# Computational Variants of a 92-Residue Minibinder Against a DUF3303 Domain-Containing Protein

## Starting design

The target was a DUF3303 domain-containing protein from the Terrabacteria group. Structures and outcomes alike were computed, not measured: each mutation was judged by how a structure prediction model scored the resulting interface.

Target sequence: MLWYCRFRWHENTRAEDVRRRVLEQHEAGTNKPDKIRGWYNLAGGGSGFLLVDTDDPHELTDLLQPYMDLVSWDVHAIYELRYQQMIDEFRQQLQATA

Starting binder sequence: SNLDDYDITVDVFVIGYDEDTGILTIVIQIGVGDNVFIYEAFIDEDGDEDITVWGFNEEEPDIEDVDPDELFVSLAAAVEVFEERLADILSQ

Here is the predicted structure of the unmutated complex.
């Protein structure tokens, strides 16, 4: 299952604090880089998102929780949007209920 | 254009070229009402594109409680607005 994990820095969070925490978690082995499909920072800074691939909510919590004093998380399950495939699926669903 | 009919948000994460790999990366999030779309593109020096669009709904309604015809029309309209806004951003 793929998760969109949006982070926003707290008002008092500094870039040095974030960099230090990321390295600490890397050395501790808790970042689980094989589960991180993507990591993107907002071009203006102060926010970004991770794409995390896991079926275990405990594993997701273990990845995000070490940062909660520095950032707030907003988490959504996401899916790949294939426009024509979705249109075809919706048409099939509507025909099945006719 | 239907851009004025919707509450649209834009977050730009990456528009950047890596000289070492020759890869152009584009990562942009566009919200159209409650539908959120994430455009993720990697384009190599030969012009080969690896493009994925991710989606979620911020309210995530229970699909069993929603009229399927209404849901289909709403999502299709949101996708069209997303594509129009994305094209505007990429043409700049």
């Amino acid at each position: 299952m793929l998760w969109y994990c949006r982070f926003r820095w707290h008002e008092n969070t500094r870039a040095e604090d974030v960099r230090r925490r990321v390295l600490e978690q890397h050395e501790a082995g808790t970042n689980k880089p094989d589960k991180i499909r993507g990591w993107y920072n907002l071009a203006g800074g102060g926010s970004g998102f991770l794409l995390v691939d896991t079926d275990d909510p405990h594993e997701l919590t273990d990845l995000l929780q070490p940062y909660m004093d520095l950032v707030s998380w907003d988490v959504h399950a996401i899916y790949e949007l294939r426009y024509q495939q979705m249109i075809d699926e919706f048409r099939q669903q509507l025909q099945a209920t006719a | 254009s239907n851009l004025d009919d919707y509450d649209i948000t834009v977050d730009v994460f990456v528009i950047g070229y890596d000289e070492d790999t020759g890869i152009l990366t584009i990562v942009i999030q566009i919200g159209v009402g409650d539908n959120v779309f994430i455009y993720e593109a990697f384009i190599d020096e030969d012009g080969d594109e690896d493009i994925t669009v991710w989606g979620f709904n911020e309210e995530e309604p229970d699909i069993e409680d929603v009229d399927p015809d209404e849901l289909f029309v709403s999502l299709a309209a949101a996708v069209e607005v997303f594509e129009e806004r994305l094209a505007d951003i990429l043409s700049q």

The starting binder was modelled with its β-strands against the target's strands and following loops, and one helix over the target's C-terminal helix. On strand 1, Asp11 formed a salt bridge with the target's Arg6, Val12 paired through its backbone with Ala43, and Phe13 sat among Arg6, Tyr40, Asn41, Leu42, Gly48 and Phe49. In the middle of the sheet, Val27, Gln29, Ile38 and Glu40 faced the target's Tyr4, Arg37, Tyr40 and Phe49. Strand 5 ran along the target's Ile78 to Leu81, with backbone hydrogen bonds from Val53 and Gly55. On the helix, Phe72, Leu75 and Val79 met the target's Tyr83, Met86, Ile87 and Phe90.

Each candidate below was built from the best design so far, called the parent.

## 1. Candidate with mutations at positions 13 and 29

This candidate carried glycine in place of Phe13 and phenylalanine in place of Gln29. Phe13 filled the pocket described above, and Gln29 made a hydrogen bond to the target's Tyr4. The takeaway for this pair: binding was predicted to deteriorate greatly, and the parent was kept. Gly13 retained only marginal contact with the target, while Phe29 lay against Tyr4 and Phe49. The backbone pairing of Val12 with Ala43 was also lost. Glycine has no side chain to fill the space Phe13 had occupied, which probably contributed, though the two mutations were not separated.

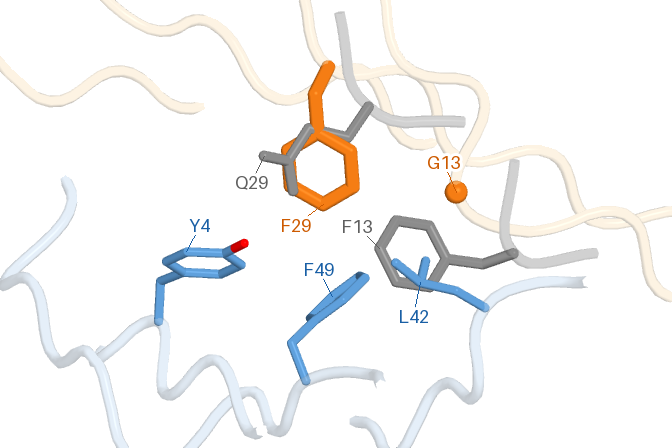
Glycine in place of Phe13 and phenylalanine in place of Gln29, near target residues Tyr4, Leu42 and Phe49, with the old binder laid onto the new pose; old side chains are gray, new ones orange and target residues blue. Only one of the repeated predictions is pictured each time, with dashes for its possible hydrogen bonds; a bond that most other predictions lack is treated as absent in the text.

## 2. Candidate with a mutation at position 13

Here leucine stood in place of Phe13, alone, at the same contacts with the target's Arg6, Tyr40, Asn41, Leu42, Gly48 and Phe49. The mutation was predicted to weaken binding to the target severely, and the parent remained. The model settled on no reliable placement, so new contacts could not be read. Leucine is greasy but smaller than phenylalanine and not aromatic, a plausible reason for the loss.

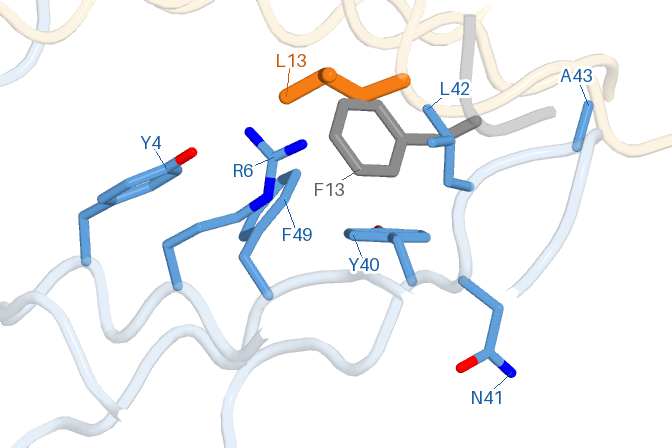
Leucine in place of Phe13, laid onto the earlier design's pose, with target residues Tyr4, Arg6, Tyr40, Asn41, Leu42, Ala43 and Phe49.

## 3. Candidate with a mutation at position 83

Leucine in place of Glu83 changed the binder's helix, where the glutamate only grazed the target's Tyr83. As long as this mutation was included, the binder was predicted to underperform the parent by a wide margin, so it was not carried forward. The predicted pose was too uncertain to interpret. So slight an original contact does not explain so large a loss.

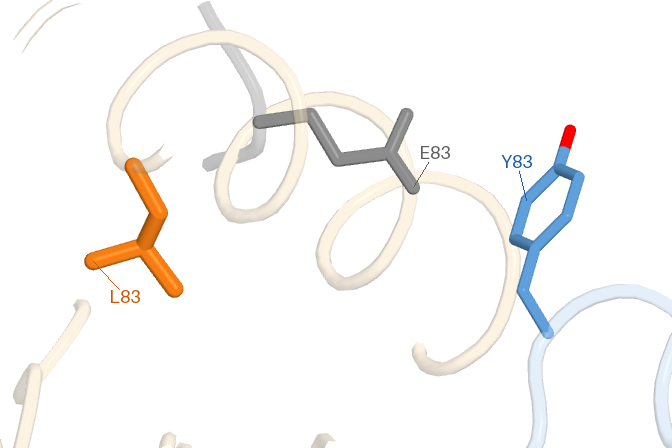
Leucine in place of Glu83, laid onto the earlier design's pose, with target residue Tyr83.

## 4. Candidate with mutations at positions 13 and 83

Tyrosine in place of Phe13 was combined with lysine in place of Glu83. The phenylalanine held its pocket on the target, and the glutamate lightly met Tyr83. Upon these mutations, the complex with the target was predicted to form far less readily, and the parent stood. No dependable arrangement emerged. Tyrosine keeps the ring but adds a polar hydroxyl, which may suit this largely enclosed spot poorly; the lysine may equally have contributed.

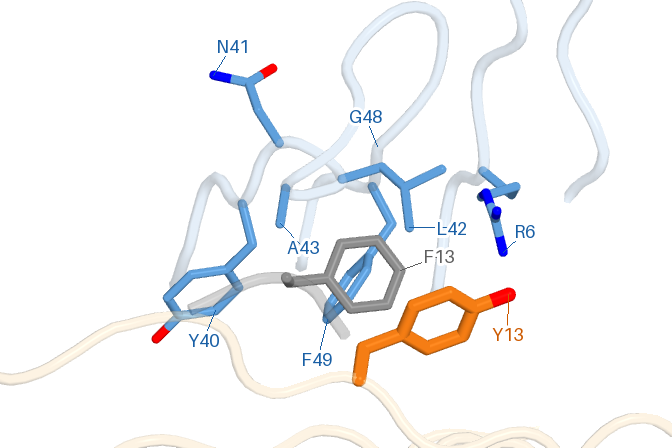
Tyrosine in place of Phe13, laid onto the earlier design's pose, with target residues Arg6, Tyr40, Asn41, Leu42, Ala43, Gly48 and Phe49.

## 5. Candidate with mutations at positions 27 and 38

Tryptophan in place of Val27 and tyrosine in place of Ile38 were evaluated together. Val27 had touched the target's Tyr40 and Phe49, and Ile38 its Tyr4 and Phe49. The resulting binder was predicted to be a much looser binder of the target than the parent, which was retained. The interface could not be placed with confidence. Both new side chains are considerably larger than the old, so crowding in the middle of the sheet is a reasonable inference.

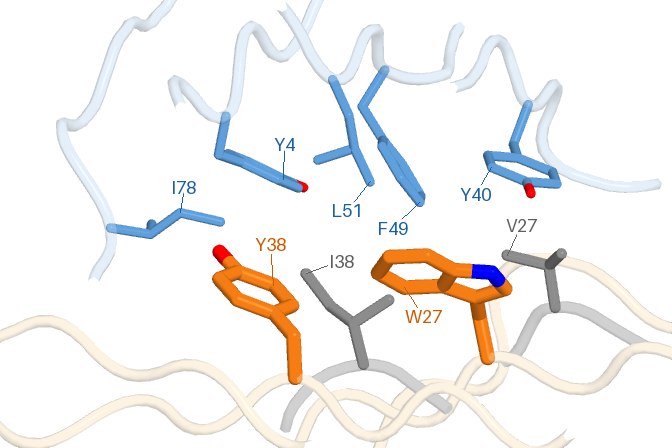
Tryptophan in place of Val27 and tyrosine in place of Ile38, with target residues Tyr4, Tyr40, Phe49, Leu51 and Ile78.

## 6. Candidate with a mutation at position 72

Asparagine in place of Phe72 was a single change on the helix, where the phenylalanine lay against the target's Ile87 and Phe90. Following this mutation, the binder–target complex was predicted to show severely impaired binding, and the parent was unchanged. The model gave no trustworthy pose. Asparagine is small and polar, and likely a poor partner for two hydrophobic target residues.

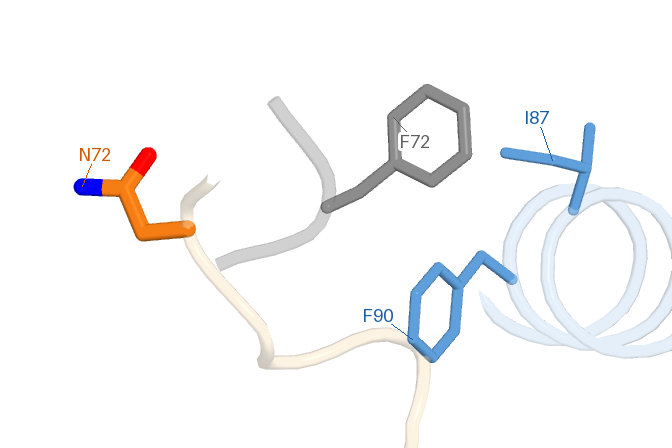
Asparagine in place of Phe72, laid onto the earlier design's pose, with target residues Ile87 and Phe90.

## 7. Candidate with mutations at positions 13 and 40

Isoleucine replaced both Phe13 and Glu40. Phe13 occupied its usual pocket; Glu40 formed a salt bridge with the target's Arg37 and a hydrogen bond to Tyr40. The takeaway for the pair: binding was predicted to deteriorate plainly, and neither mutation was kept. Ile13 still met the target's Leu42 and Phe49 but not Tyr40 or Asn41, and Ile40 made only slight contact with Leu51. An uncharged isoleucine cannot replace the salt bridge to Arg37, one likely part of the loss.

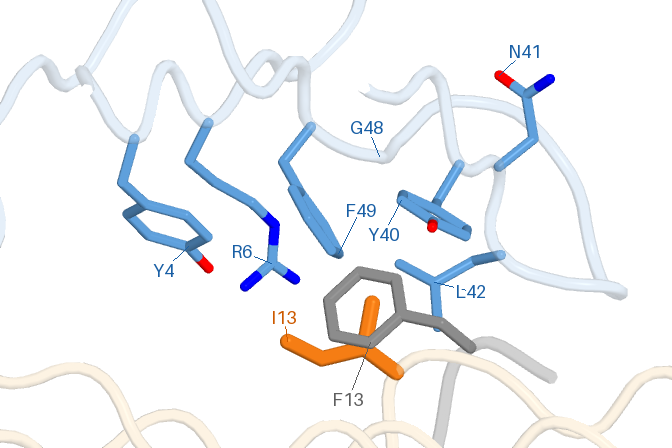
Isoleucine in place of Phe13, with target residues Tyr4, Arg6, Tyr40, Asn41, Leu42, Gly48 and Phe49.

## 8. Candidate with a mutation at position 29

Phenylalanine in place of Gln29 was now tested alone; the glutamine hydrogen-bonded to the target's Tyr4 and rested against it. The mutation was predicted to weaken binding to the target greatly, and the parent remained. Phe29 met both Tyr4 and Phe49, and Trp54 gained contact with the target's Arg37. Against that, Asp11 lost its salt bridge with Arg6 and Val12 its backbone bond to Ala43. Phenylalanine's side chain cannot hydrogen-bond as glutamine's does, and the added greasy contact apparently did not compensate.

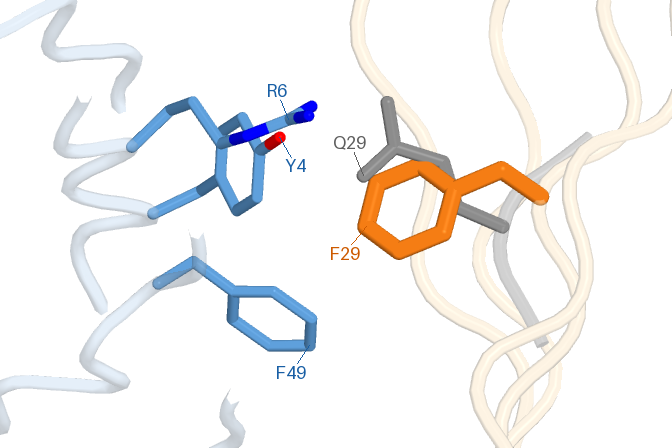
Phenylalanine in place of Gln29, with target residues Tyr4, Arg6 and Phe49.

## 9. Candidate with a mutation at position 55

Valine took the place of Gly55 on strand 5, where the glycine offered only a backbone hydrogen bond to the target's Tyr79. As long as this mutation was included, the binder was predicted to outbind the parent clearly, so Val55 was carried forward. The backbone bond stayed, and the new side chain lay against Tyr79 and Leu81. Val14 and Pro61 also gained backbone hydrogen bonds, to Asn41 and Tyr79 of the target. The likely reason is that valine supplied a hydrophobic surface that glycine lacked.

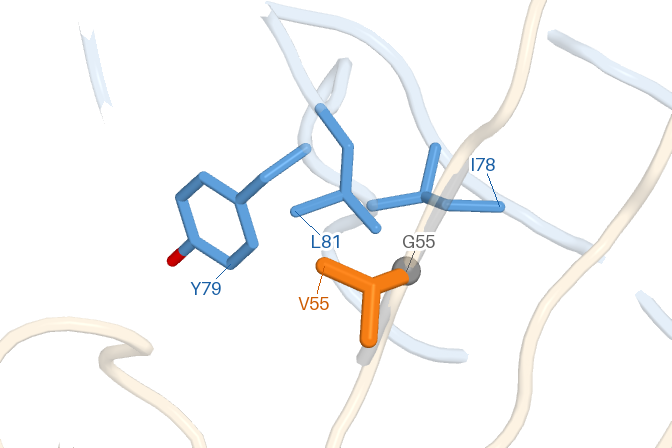
Valine in place of Gly55, with target residues Ile78, Tyr79 and Leu81.

## 10. Candidate with mutations at positions 38 and 55

Tyrosine in place of Ile38 joined methionine in place of Val55. Ile38 touched the target's Tyr4 and Phe49; Val55 touched Tyr79 and Leu81. Upon these mutations, the complex with the target was predicted to form far less readily, and the parent kept Ile38 and Val55. Tyr38 met Phe49 but no longer Tyr4, while Met55 kept its backbone bond and its contact with Leu81. Tyrosine's greater bulk may have fitted badly, but the pair leaves the blame undivided.

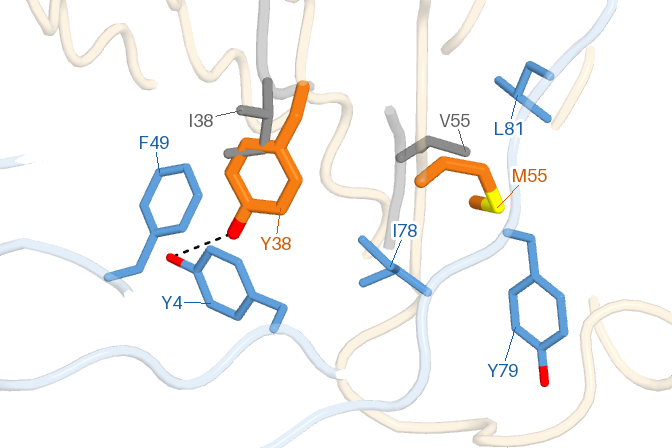
Methionine in place of Val55 and tyrosine in place of Ile38, with target residues Tyr4, Phe49, Ile78, Tyr79 and Leu81.

## 11. Candidate with mutations at positions 29 and 52

Tyrosine in place of Gln29 and histidine in place of Thr52 were evaluated together. Gln29 hydrogen-bonded to the target's Tyr4, and Thr52 rested against Glu80. The resulting binder was predicted to be plainly looser than the parent, which was retained. Tyr29 still lay on Tyr4 but without the hydrogen bond, His52 had no stable partner, and the Val12–Ala43 backbone bond vanished. Losing the polar link to Tyr4 probably mattered, although His52 could share responsibility.

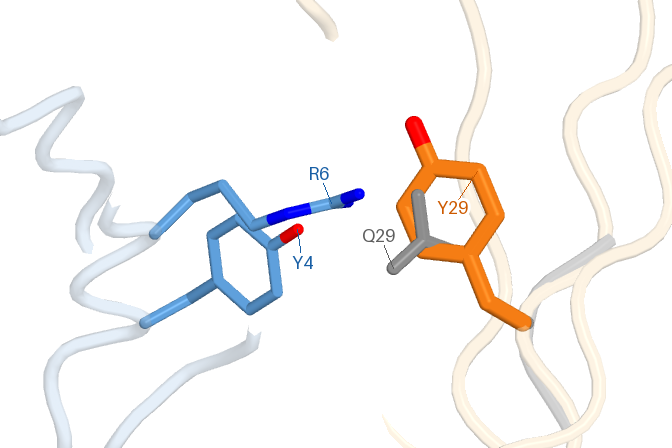
Tyrosine in place of Gln29, with target residues Tyr4 and Arg6 and the old binder laid onto the new pose.

## 12. Candidate with mutations at positions 40 and 75

Lysine in place of Glu40 was paired with glutamate in place of Leu75. Glu40 bridged to the target's Arg37 and bonded to Tyr40; in this parent, Leu75 lay against Leu81. Following these mutations, the binder–target complex was predicted to show severely impaired binding, and the parent stood. No settled pose was available. Lysine would put a positive charge where a negative one had faced Arg37, a likely source of repulsion, though Glu75 was also new.

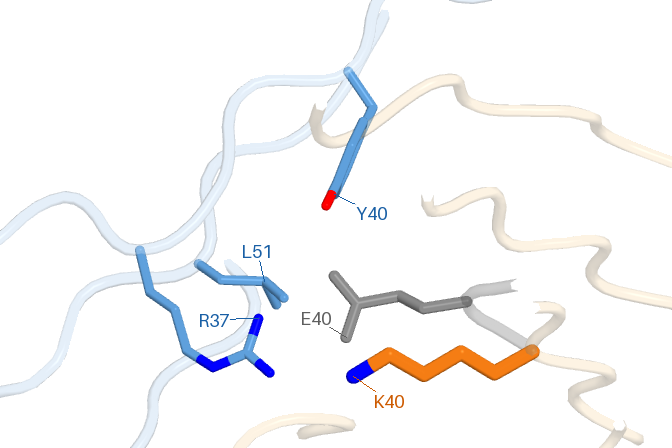
Lysine in place of Glu40, laid onto the earlier design's pose, with target residues Arg37, Tyr40 and Leu51.

## 13. Candidate with mutations at positions 13 and 71

Leucine in place of Phe13 returned, now with valine in place of Leu71. Phe13 touched the target's Tyr40, Asn41, Leu42, Gly48 and Phe49, and Leu71 touched Met86. The takeaway for this pair: binding was predicted to deteriorate greatly, leaving the parent in place. Again the pose was unreliable. The loss of the aromatic ring at position 13 is the likelier reason, since the same leucine had fared badly alone.

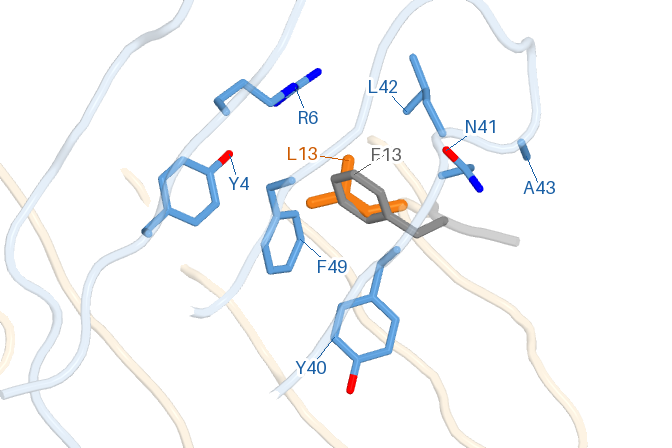
Leucine in place of Phe13, laid onto the earlier design's pose, with target residues Tyr4, Arg6, Tyr40, Asn41, Leu42, Ala43 and Phe49.

## 14. Candidate with mutations at positions 11 and 14

Glutamate in place of Asp11 was combined with aspartate in place of Val14. Asp11 bridged to the target's Arg6 and touched Leu42; Val14 paired through its backbone with Asn41. Together the mutations were predicted to strengthen binding to the target clearly, and both were carried forward. Glu11 kept its predecessor's contacts. Asp14 kept the backbone pairing and added a side-chain hydrogen bond to the backbone of Asn41. That polar contact, unavailable to valine, may account for the gain, but the pair was not separated.

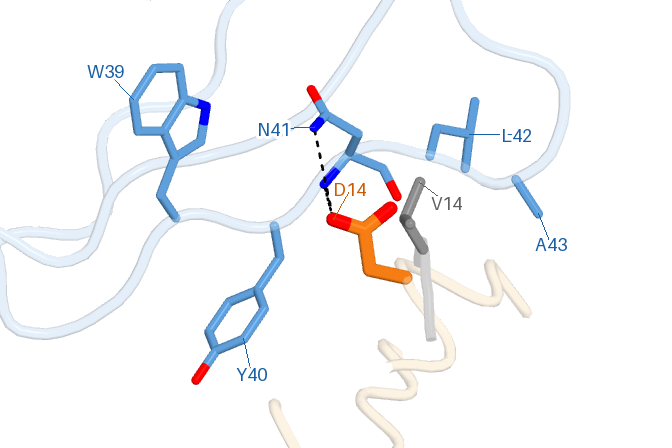
Aspartate in place of Val14, with target residues Trp39, Tyr40, Asn41, Leu42 and Ala43.

## 15. Candidate with mutations at positions 56 and 75

Alanine in place of Phe56 came with arginine in place of Leu75. Phe56 lay against the target's Tyr4, His76 and Ile78, and Leu75 against Leu81 and Met86. As long as these mutations were included, the binder was predicted to underperform the parent by a wide margin, so neither was kept. The model offered no dependable contacts. Alanine is far smaller than phenylalanine and arginine is charged, so either could have cost hydrophobic contact.

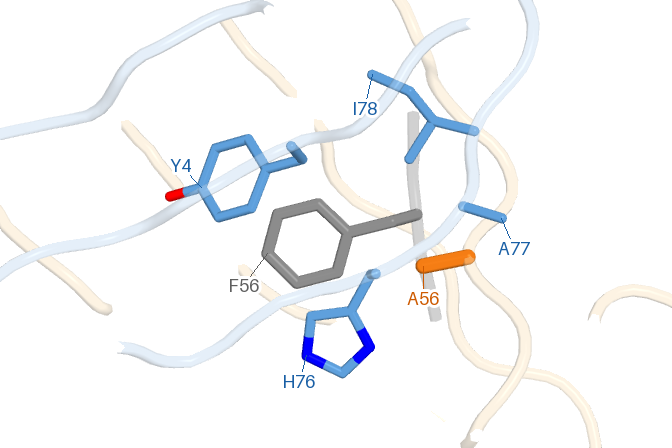
Alanine in place of Phe56, with target residues Tyr4, His76, Ala77 and Ile78.

## 16. Candidate with mutations at positions 27 and 42

Isoleucine in place of Val27 was tested with asparagine in place of Phe42. Val27 met the target's Tyr40 and Phe49; Phe42 made only faint contact with Tyr40. Upon these mutations, the complex was predicted to form about as readily, and the parent was kept. Ile27 preserved both valine contacts, as expected of a similar side chain, while Asn42 found no steady partner. Glu40 lost its contacts with Arg37 and Tyr40, and the contacts do not show what offset this.

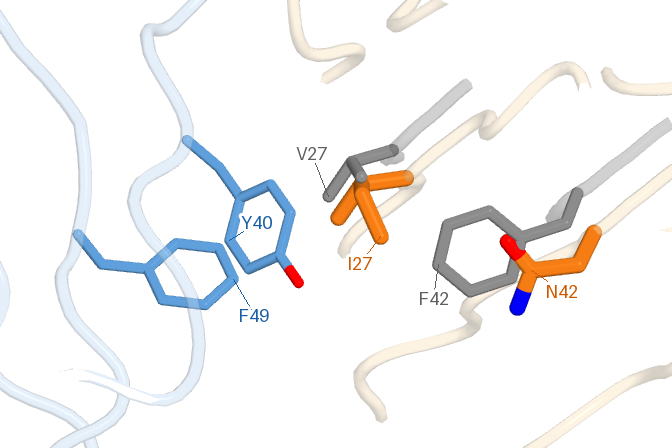
Isoleucine in place of Val27 and asparagine in place of Phe42, with target residues Tyr40 and Phe49.

## 17. Candidate with mutations at positions 12 and 54

Glutamate in place of Val12 and leucine in place of Trp54 were evaluated together. Val12 paired through its backbone with the target's Ala43; Trp54 lay across Leu2, Ile78, Tyr79 and Glu80. The resulting binder was predicted to be clearly tighter than the parent, and both mutations were carried forward. Glu12 kept the backbone bond, and Leu54 kept every tryptophan contact while adding Leu51. The smaller, flexible leucine may fit this hydrophobic patch better, but the contribution of Glu12 remains unknown.

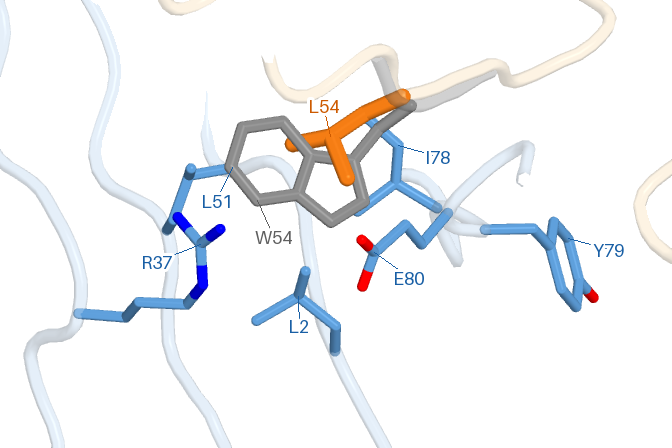
Leucine in place of Trp54, with target residues Leu2, Arg37, Leu51, Ile78, Tyr79 and Glu80.

## 18. Candidate with mutations at positions 11 and 54

Aspartate in place of Glu11 reversed an earlier change, alongside isoleucine in place of Leu54. Glu11 bridged to the target's Arg6, and Leu54 touched Leu2, Leu51, Ile78, Tyr79 and Glu80. Following these mutations, the binder–target complex was predicted to show severely impaired binding, and the parent remained. Asp11 kept its contacts, but Ile54 retained only Leu51 and Ile78. Phe37 and Leu75 also lost contact with Leu81. Isoleucine's different shape may explain the narrower contact at position 54; new polar contacts elsewhere evidently did not make up for it.

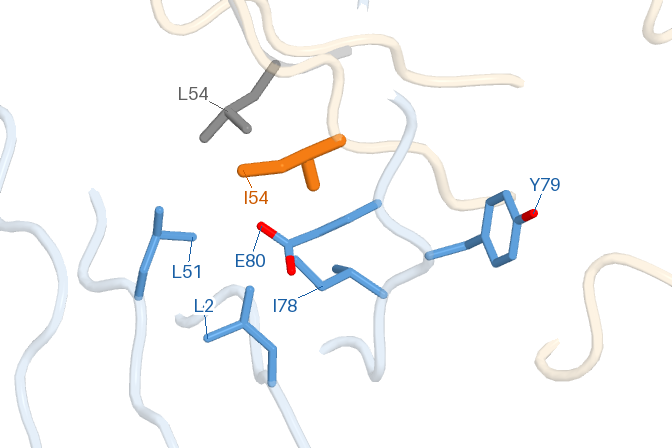
Isoleucine in place of Leu54, with target residues Leu2, Leu51, Ile78, Tyr79 and Glu80.

## 19. Candidate with mutations at positions 40 and 63

Proline in place of Glu40 accompanied phenylalanine in place of Ile63. Glu40 held the target's Arg37 and Tyr40, and Ile63 rested against Tyr79. The takeaway for the pair: binding was predicted to deteriorate greatly, and the parent was retained. Phe63 still met Tyr79, but Pro40 had no steady contact, and Phe37 lost Leu81. Proline carries no charge to pair with Arg37, a probable part of the loss.

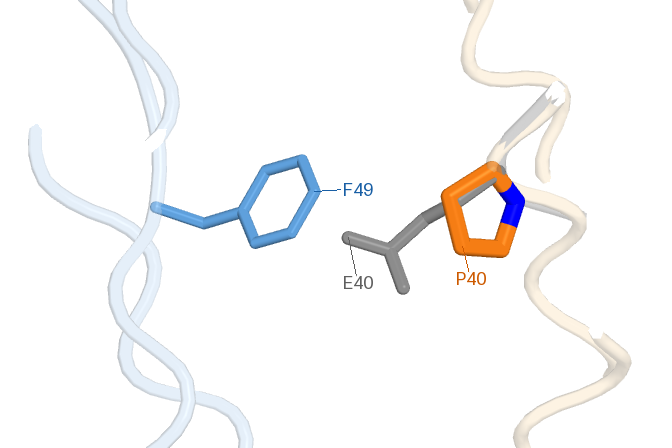
Proline in place of Glu40, near target residue Phe49, with the old binder laid onto the new pose.

## Final design

The best design was the parent from candidate 17, carrying Glu11, Glu12, Asp14, Leu54 and Val55. It was predicted to bind far better than the starting design.

Final binder sequence: SNLDDYDITVEEFDIGYDEDTGILTIVIQIGVGDNVFIYEAFIDEDGDEDITVLVFNEEEPDIEDVDPDELFVSLAAAVEVFEERLADILSQ

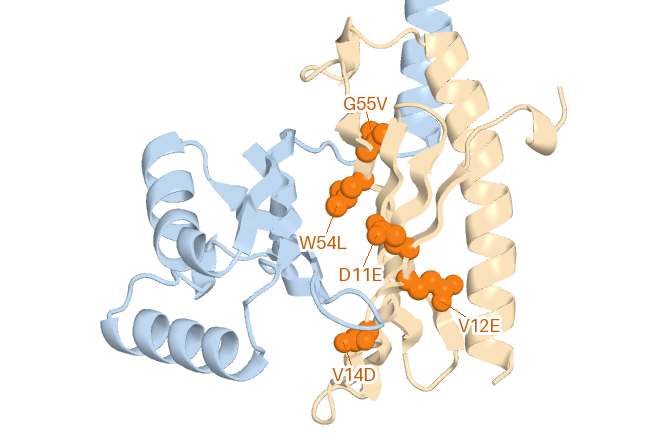
The whole final complex, with the target in pale blue, the binder in pale orange and the side chains that differ from the start as orange spheres.

## What this target wants from a binder

The predictions favor an aromatic, nonpolar side chain at position 13, against the target's Tyr40, Asn41, Leu42 and Phe49: glycine, leucine, isoleucine and tyrosine all fared worse, though only leucine was tested alone. Position 29 favors glutamine, which hydrogen-bonds to Tyr4; aromatic replacements lost that bond. Compact aliphatic residues suit positions 27 and 38, where larger aromatics came with large losses, always in combination.

Along strand 5, the predictions favor valine at position 55, the one improvement isolated as a single change, and leucine at position 54, facing Leu2, Leu51 and Ile78. Phe72 should stay hydrophobic against the target's helix; Phe56 and Leu75 probably should too, though they were only changed in combination.

Acidic residues suit the edge near Arg6 and Asn41, at positions 11 and 14. Glu40 appears valuable opposite Arg37, since every replacement accompanied a loss, but its partners were never separated out, and candidate 16 held steady without its contacts. Things to avoid are a positive charge facing Arg37, shrinking or polarizing the hydrophobic positions, and trading Gln29's hydrogen bond for greasy contact. Glu83 is best left alone, for reasons the contacts do not reveal.